# A minibinder against an Enterococcus cupin

The binder covered an exposed strand near the N-terminus of a cupin from Enterococcus, along with a neighbouring patch of hydrophobic side chains bordered by charged ones. All structures and binding outcomes here were predicted by computation, and none was measured.

Target sequence: MNKRKPKIVKQNEALSLKKENGTEVDYFLFDKFEVHTNIIPAGCVQDWHSHQAIEEIIVVNEGTLLLEWFENTIVKENVGIGEIIRMNNSIHRLSNQGSLDAKCLIFRFVSPADSQSDIIKNDKKVYSDEEVQGFLSK

Starting binder, 93 residues: MSLKDFKPAEARIRFRDEEDPDNLYEVTFTRRLSPKDGKLYPVVRIEIDGEVLAIAIFPTIEEALEYGADAASKEFPGARERFKELYDYLASQ

Predicted structure:
């Protein structure tokens, strides 16, 4: 019997928070990373902040978000459906300047010091239907 | 109110019976300003399928969490761990 199996996490397993700015967040907490879903209401402006040690990746699922970040000046960019933000520990804020709710998916994790690219690209093992059926006839 | 003055506007923990997925048990934590002393107090609301079963106000968020955990534990084994996650989140703020 194979000990490794997928885990399906349901909505009711999330810790759900509604922030004072109206943002609704469902937190899915795993030991090595976190996944969040956000609903950001129209007109919401989040606080300026940065993360010191973690990677934060954001995927916009609905609507449009205004991303602002500080370099030498404040830079602004609209981020739409299917676009991905790597925050890269920037000083930033998100806001919803549109008229409808915006929704995004957020991944937070501590990145390894070394590149993982070669592992990621080469880690796949493929099995034929016949091989899998052969596992059943032990 | 303590525990870093319960900063979220609302926190919610939900439970669903797999055999009755339309029957959603929800425990909601909010804050309410008392007109008597101008202080914020935690409020716990318990709902099943959108119907309010209980509303209670507590001096501290810890007491509110314990009330919610006790209530949910009667119906859902392991419920206390979900309230511990919320406690740990609030303590880390």
């Amino acid at each position: 019997m194979n000990k490794r199996k997928p885990k399906i996490v349901k909505q009711n397993e999330a810790l759900s928070l509604k922030k004072e700015n109206g943002t609704e967040v469902d937190y899915f907490l795993f030991d090595k990373f976190e996944v969040h879903t956000n609903i950001i209401p129209a007109g919401c402006v989040q606080d300026w902040h940065s993360h010191q040690a973690i990677e934060e990746i954001i995927v916009v699922n609905e609507g449009t978000l205004l991303l602002e970040w500080f370099e030498n000046t404040i830079v602004k960019e609209n981020v739409g459906i299917g676009e991905i933000i790597r925050m890269n520990n920037s000083i930033h804020r998100l806001s919803n300047q549109g008229s409808l709710d915006a929704k995004c998916l957020i991944f937070r994790f501590v990145s390894p010091a070394d590149s993982q690219s070669d592992i990621i690209k080469n880690d796949k093992k493929v099995y034929s239907d016949e091989e899998v059926q052969g596992f059943l006839s032990k | 109110m303590s525990l870093k003055d319960f900063k979220p506007a609302e926190a919610r923990i939900r439970f669903r019976d797999e055999e009755d997925p339309d029957n959603l048990y929800e425990v909601t934590f909010t804050r309410r300003l008392s007109p008597k002393d101008g202080k914020l107090y935690p409020v716990v609301r318990i709902e099943i399928d959108g119907e309010v079963l209980a509303i209670a106000i507590f001096p501290t968020i810890e007491e509110a969490l314990e009330y919610g955990a006790d209530a949910a534990s009667k119906e859902f084994p392991g419920a206390r761990e979900r309230f511990k996650e919320l406690y740990d989140y609030l303590a880390s703020q």

At the start, the binder's first strand paired backbone to backbone with target Ser16 and Lys18, while its second helix lay over target Leu15, Leu17 and Tyr27. Below, residues belong to the binder unless marked as the target's.

## The second helix and the rim

Y89K replaced a helix tyrosine that rested on target Leu15, Leu17 and Tyr27. The design was predicted to outperform the start, and the change was kept. Lys89 lay against target Tyr27 and Leu29 and formed a salt bridge with target Glu34. Lysine probably suited this border because its carbon chain could cover hydrophobic surface while its tip reached the acid.

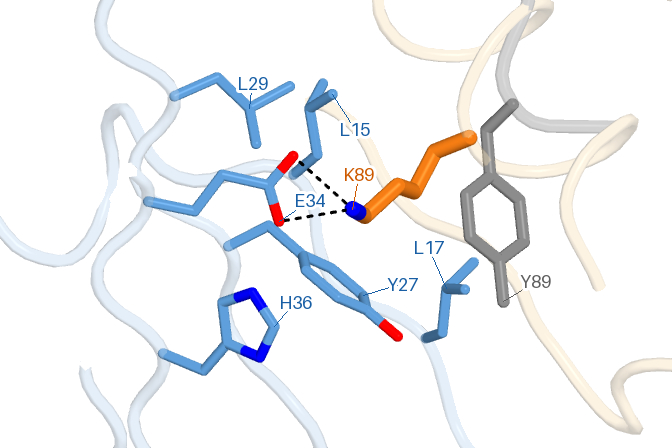
Y89K near target Tyr27, Leu29 and Glu34, with the old side chain gray, the new one orange and target residues blue. Only one of the repeated predictions is pictured each time, with dashes for its possible hydrogen bonds; the discussion ignores those that don't recur across predictions.

L24V shortened a second-strand leucine that only grazed target Asn12. Binding was likely unchanged from the best design so far, and Leu24 stayed. Valine grazed the same residue, suggesting that little depended on the extra carbon.

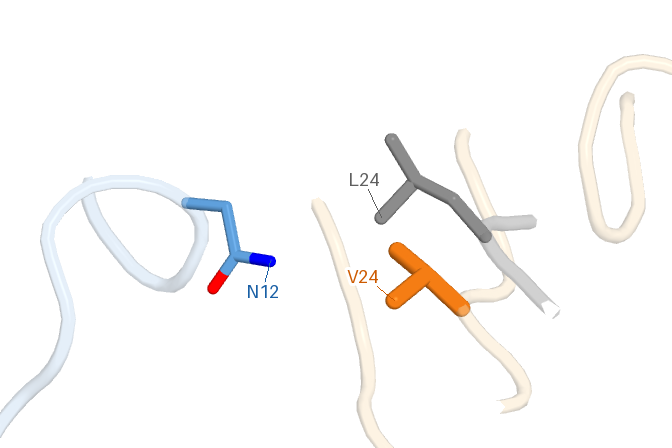
L24V beside target Asn12.

## Arginines along the paired strands

R12Q changed a first-strand residue whose backbone hydrogen-bonded to that of target Ser16. Predicted binding suffered greatly, and the change was dropped. The binder could no longer be placed reliably. Glutamine can make the same backbone bond, so that contact did not explain the loss.

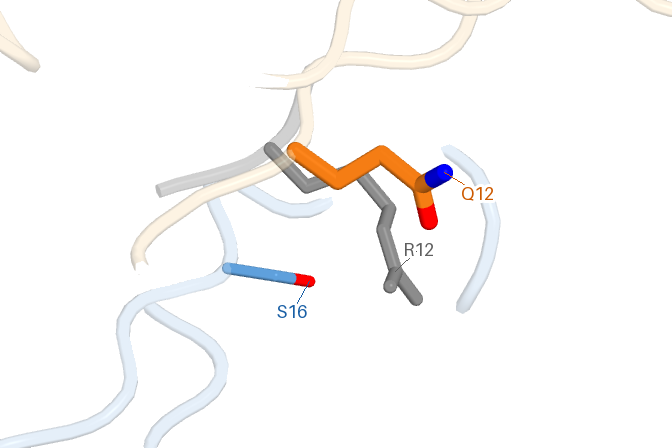
R12Q beside target Ser16.

R31A cut back a second-strand arginine that lay against target Glu20 and formed a salt bridge with it. Here the change lowered predicted binding sharply, and Arg31 stayed. No dependable complex emerged, plausibly because alanine had neither the reach nor the charge to engage the glutamate.

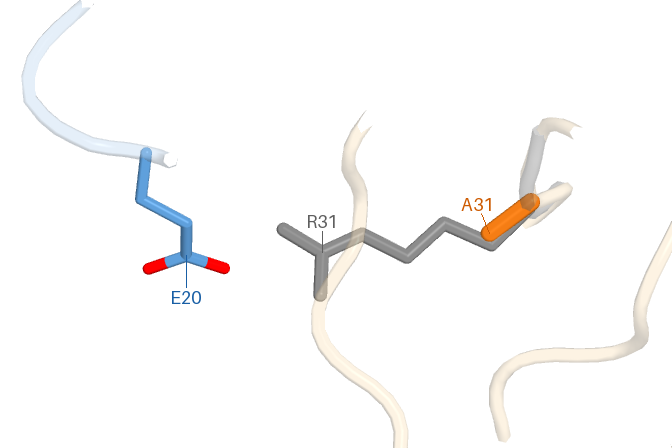
R31A near target Glu20, overlaid on the earlier design's pose.

## Around the target's leucines

P8I replaced the loop proline just before the first strand, which touched target Leu17. Following this change, the modelled complex was more stable, and Ile8 was carried forward. It contacted both target Leu17 and Lys19. Lys7 gained a backbone hydrogen bond to target Glu20 and a salt bridge to target Asp47, and Gln93 bonded to target Lys19. Removing the proline ring may have freed the loop to extend the strand pairing.

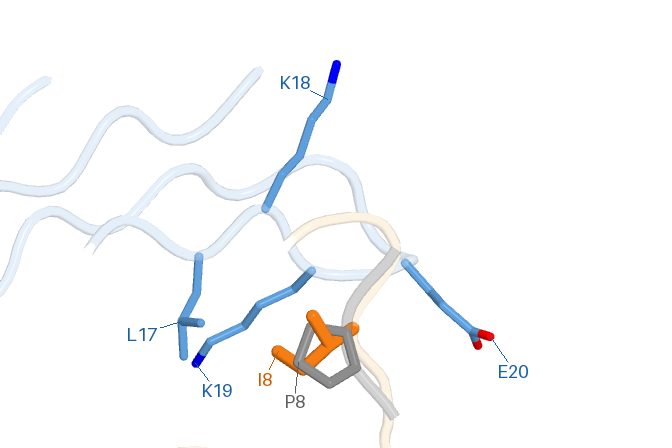
P8I alongside target Leu17 through Glu20.

E85D shortened a helix glutamate that leaned on target Leu29. In the prediction it performed like the best design so far, and it was not adopted. Aspartate kept the contact, so either length seemed adequate.

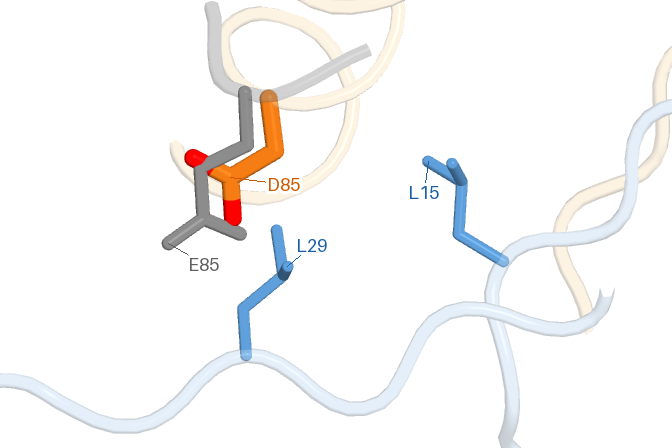
E85D near target Leu15 and Leu29.

L86F put an aromatic ring in place of the helix leucine touching target Leu15. The likely result was much worse binding, and Leu86 stayed. Phenylalanine reached both target Leu15 and Leu17, and Arg14 gained a hydrogen bond to target Ser16. These gains did not explain the decline, although the rigid ring may have fitted poorly between helix and target.

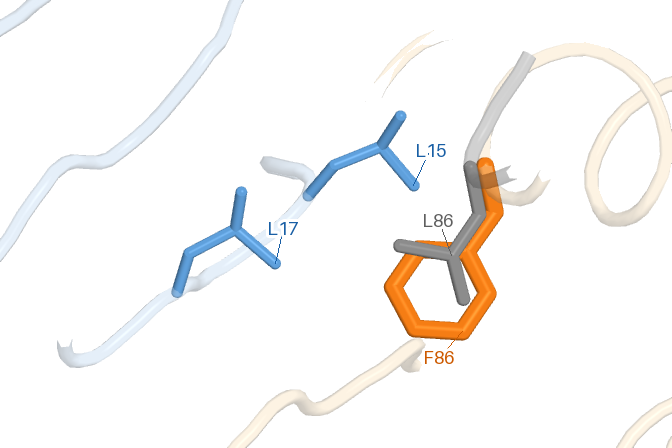
L86F against target Leu15 and Leu17.

## Side chains of the first strand

K7Y+A9Q+R14Y changed Lys7, which held target Glu20 by its backbone and target Asp47 by charge; Ala9, which paired with target Lys18; and Arg14, which touched target Asn12. Expected binding suffered badly, and the set was discarded. The binder found no reliable placement. Losing the lysine's salt bridge may have contributed, but no change was isolated.

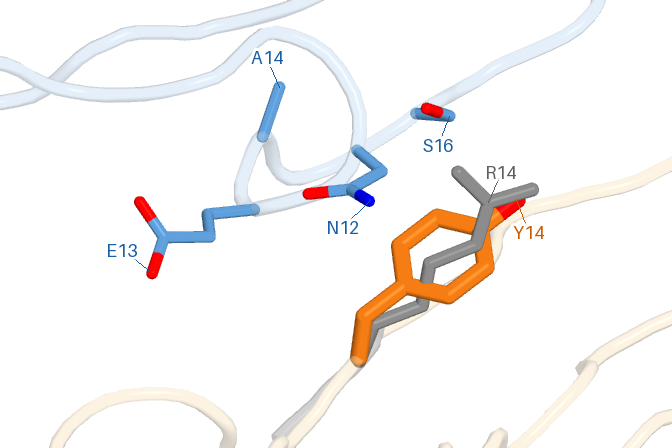
R14Y near target Asn12, Glu13, Ala14 and Ser16, overlaid on the earlier design's pose.

A9L+R14M+R16E changed the same Ala9 and Arg14, along with Arg16, which had no lasting target contact. Here the changes raised predicted binding, and all three were kept. Leu9 preserved the backbone bond and added packing against target Lys19 and Glu20, while Met14 still touched target Asn12. Glu16 formed a salt bridge with target Lys10, and Arg12 gained a further hydrogen bond to target Ser16. Both the packing and the matched charges could have helped.

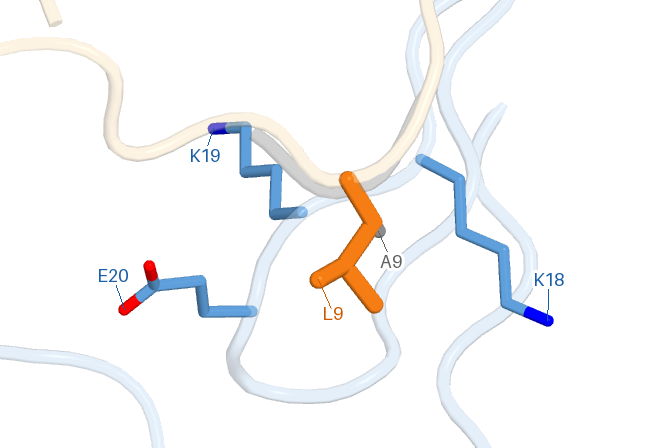
A9L beside target Lys18, Lys19 and Glu20.

## The helix and the loop before the strand

Y87R replaced a helix tyrosine that made no consistent contact with the target. Following this change, the complex was predicted to be far less stable, and Tyr87 stayed. No trustworthy arrangement was found. Target contacts offered no explanation, but the tyrosine may have supported the binder's own fold.

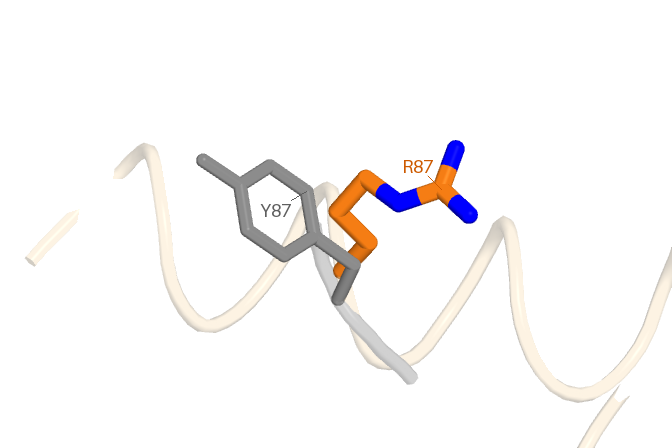
Y87R overlaid on the earlier design's pose, with no target residue near enough to draw.

I8P restored proline where isoleucine touched target Leu17 and Lys19. The design was computed to fall far short of the best design so far and was set aside. Its position on the target became uncertain. Earlier designs had docked with Pro8, so the cost of its restricted backbone probably depended on the surrounding sequence.

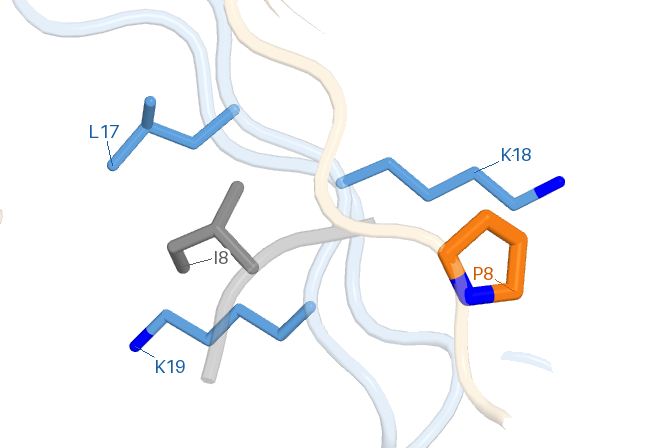
I8P near target Leu17, Lys18 and Lys19, overlaid on the earlier design's pose.

I8W+E10L+E85I changed that same isoleucine, the Glu10 whose backbone paired with target Lys18, and the Glu85 on target Leu29. Binding was likely worse, and none was kept. Trp8 touched target Leu17 but no longer target Lys19, Leu10 retained the pairing, and Ile85 also reached target Leu15. Arg12 lost its extra bond to target Ser16, and Arg31 its packing on target Glu20. The added hydrophobic surface apparently did not offset a looser fit along the strand.

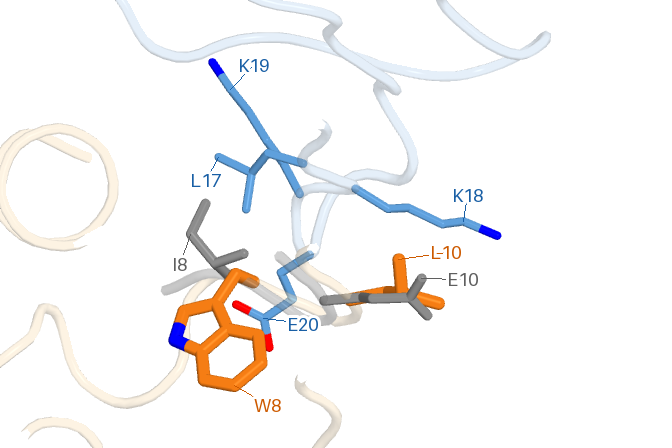
I8W and E10L alongside target Leu17 through Glu20.

E10S+K89Y+L90P changed Glu10, still paired with target Lys18, and two helix residues. Lys89 touched target Tyr27 and Leu29 and bridged to target Glu34, though it sat near the like charge of target Arg108. Leu90 rested on target Leu17. Modelled binding suffered severely, and the set was dropped. No convincing complex formed. Proline could have disrupted the helix, and tyrosine could not form the salt bridge, but their effects were not separated.

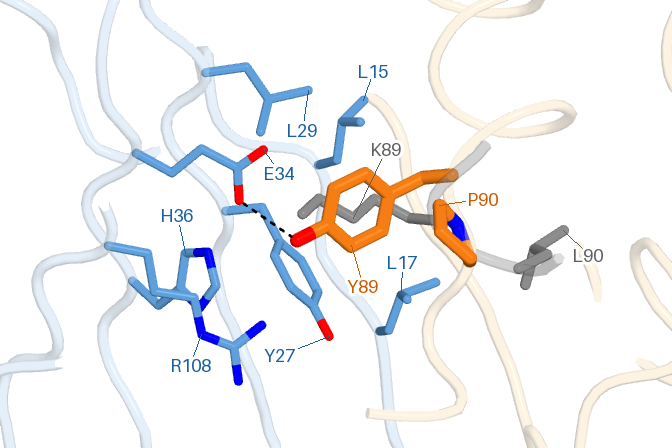
K89Y and L90P near target Leu17, Tyr27, Leu29, Glu34 and Arg108.

## The strand pairing

R12E reversed the charge of Arg12, which met target Ser16 through backbone pairing, a further hydrogen bond and packing. Here the change lowered expected binding greatly, and Arg12 stayed. As with glutamine, the binder had no dependable placement. Together the two variants suggested a need for arginine's length or positive charge.

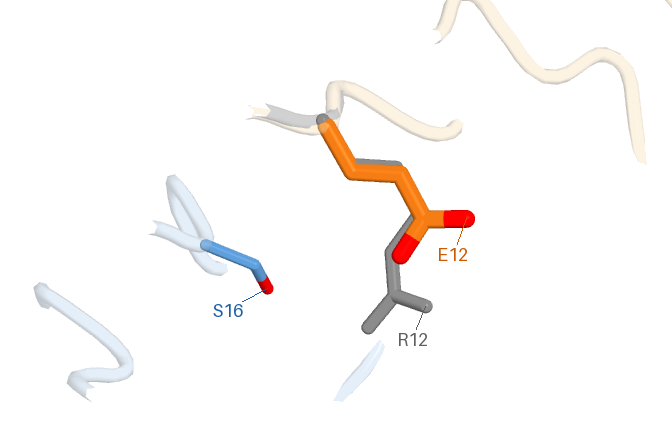
R12E beside target Ser16, overlaid on the earlier design's pose.

I8P+L9G+M14R changed Ile8 and Leu9, which together covered target Leu17 through Glu20, and Met14 on target Asn12. Following these changes, the computed complex was much less stable, and they were discarded. The docking was uncertain. Proline alone had already been costly, so any further harm from flexible glycine or the restored arginine could not be judged.

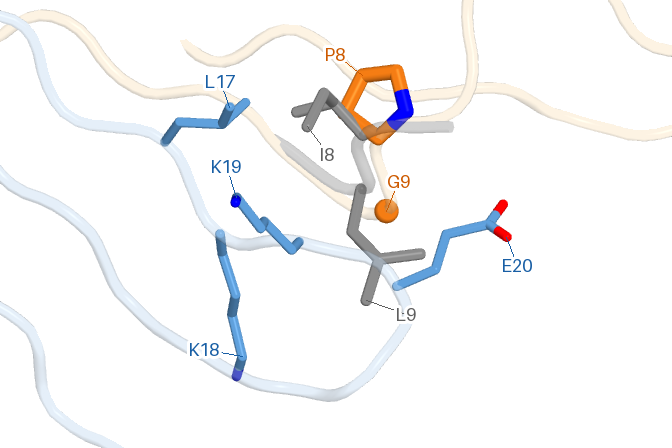
L9G and I8P alongside target Leu17 through Glu20.

## The helix face and its surroundings

I8L+E85D+K89Y changed Ile8 on target Leu17 and Lys19, Glu85 on target Leu29, and the Lys89 that bridged to target Glu34. The design was predicted to underperform the best design so far by a wide margin and was dropped. Asp85 kept its contact, but Leu8 touched only target Leu17 and Tyr89 only target Tyr27. Arg12 and Gln93 also lost hydrogen bonds. Since E85D alone had been neutral, the other two changes were the likelier causes.

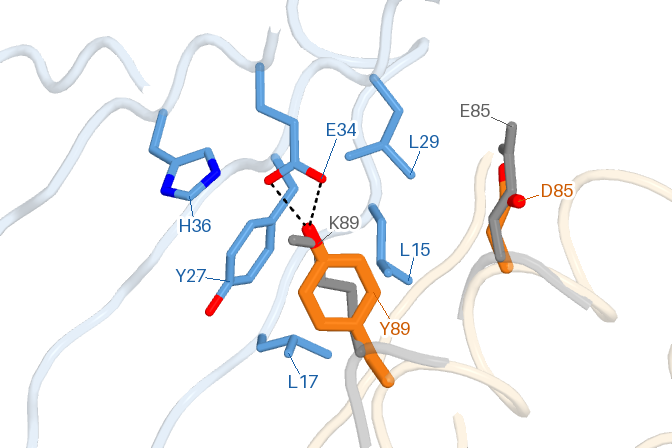
K89Y and E85D near target Leu15, Tyr27, Leu29 and Glu34.

V44A+E81A+E85D trimmed Val44 in the third strand and Glu81 in the second helix, neither in steady contact with the target, and Glu85 on target Leu29. Binding was likely better, and all three were carried forward. The alanines made no lasting contacts, Asp85 stayed on target Leu29, and Leu86 regained its packing on target Leu15. The helix may have settled differently, but the contacts did not show which change was responsible.

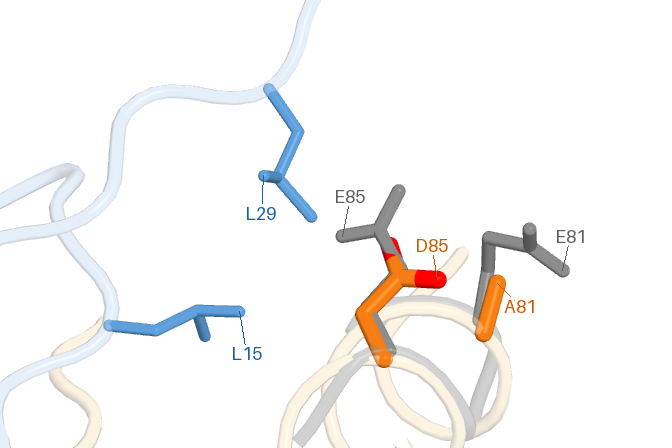
E85D and E81A with target Leu15 and Leu29.

E10F+R31I+Q93S changed Glu10, paired with target Lys18; Arg31, bridged to target Glu20; and the terminal Gln93, hydrogen-bonded to target Lys19 and Tyr27. Predicted binding suffered heavily, and the set was not kept. The binder could not be positioned with confidence. This echoed R31A and pointed to the lost salt bridge, although the other changes may have contributed.

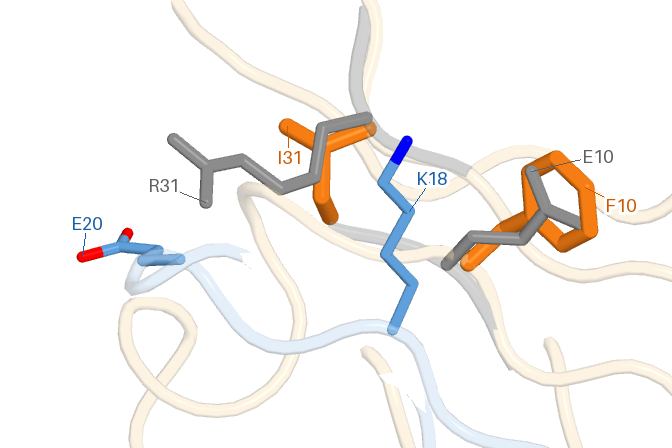
E10F and R31I near target Lys18 and Glu20, overlaid on the earlier design's pose.

## The whole interface

The best design overall carried P8I+A9L+R14M+R16E+V44A+E81A+E85D+Y89K. It was predicted to bind far better than the start, with a confidently modelled interface.

Final binder: MSLKDFKILEARIMFEDEEDPDNLYEVTFTRRLSPKDGKLYPVARIEIDGEVLAIAIFPTIEEALEYGADAASKEFPGARARFKDLYDKLASQ

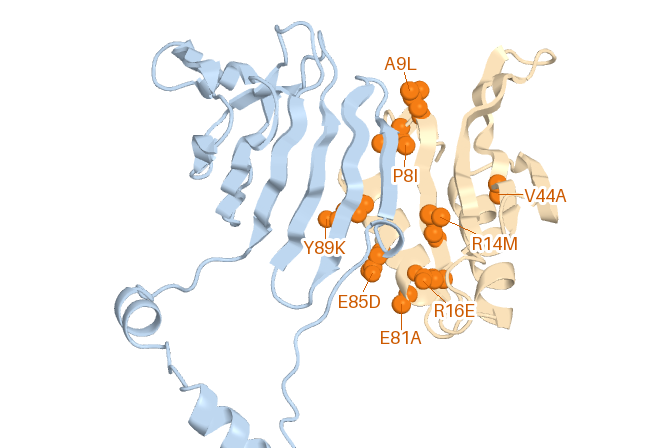
The final complex, with the target pale blue, the binder pale orange and side chains that differ from the start as orange spheres.

The predictions favored a binder that paired its backbone, at positions 7, 9, 10 and 12, with target Glu20, Lys18 and Ser16. Along that strand they preferred isoleucine at 8 and arginine at 12, with Leu9, Met14 and Glu16 favored as a group. Over target Leu15 and Leu17, the best design placed aliphatic side chains: Ile8, Ile13, Leu86 and Leu90. Around them it matched charges, with Arg31 to target Glu20, Lys89 to target Glu34, Lys7 to target Asp47 and Glu16 to target Lys10. Only the first two pairs were supported by single changes.

The predictions disfavored proline at 8, aromatic rings at 86 and 89, and the tested replacements of Arg12, Arg31 and Tyr87, even though that tyrosine had no steady target contact. Conservative shortening at 24 and 85 was tolerated, while extra hydrophobic bulk did not reliably improve predicted binding.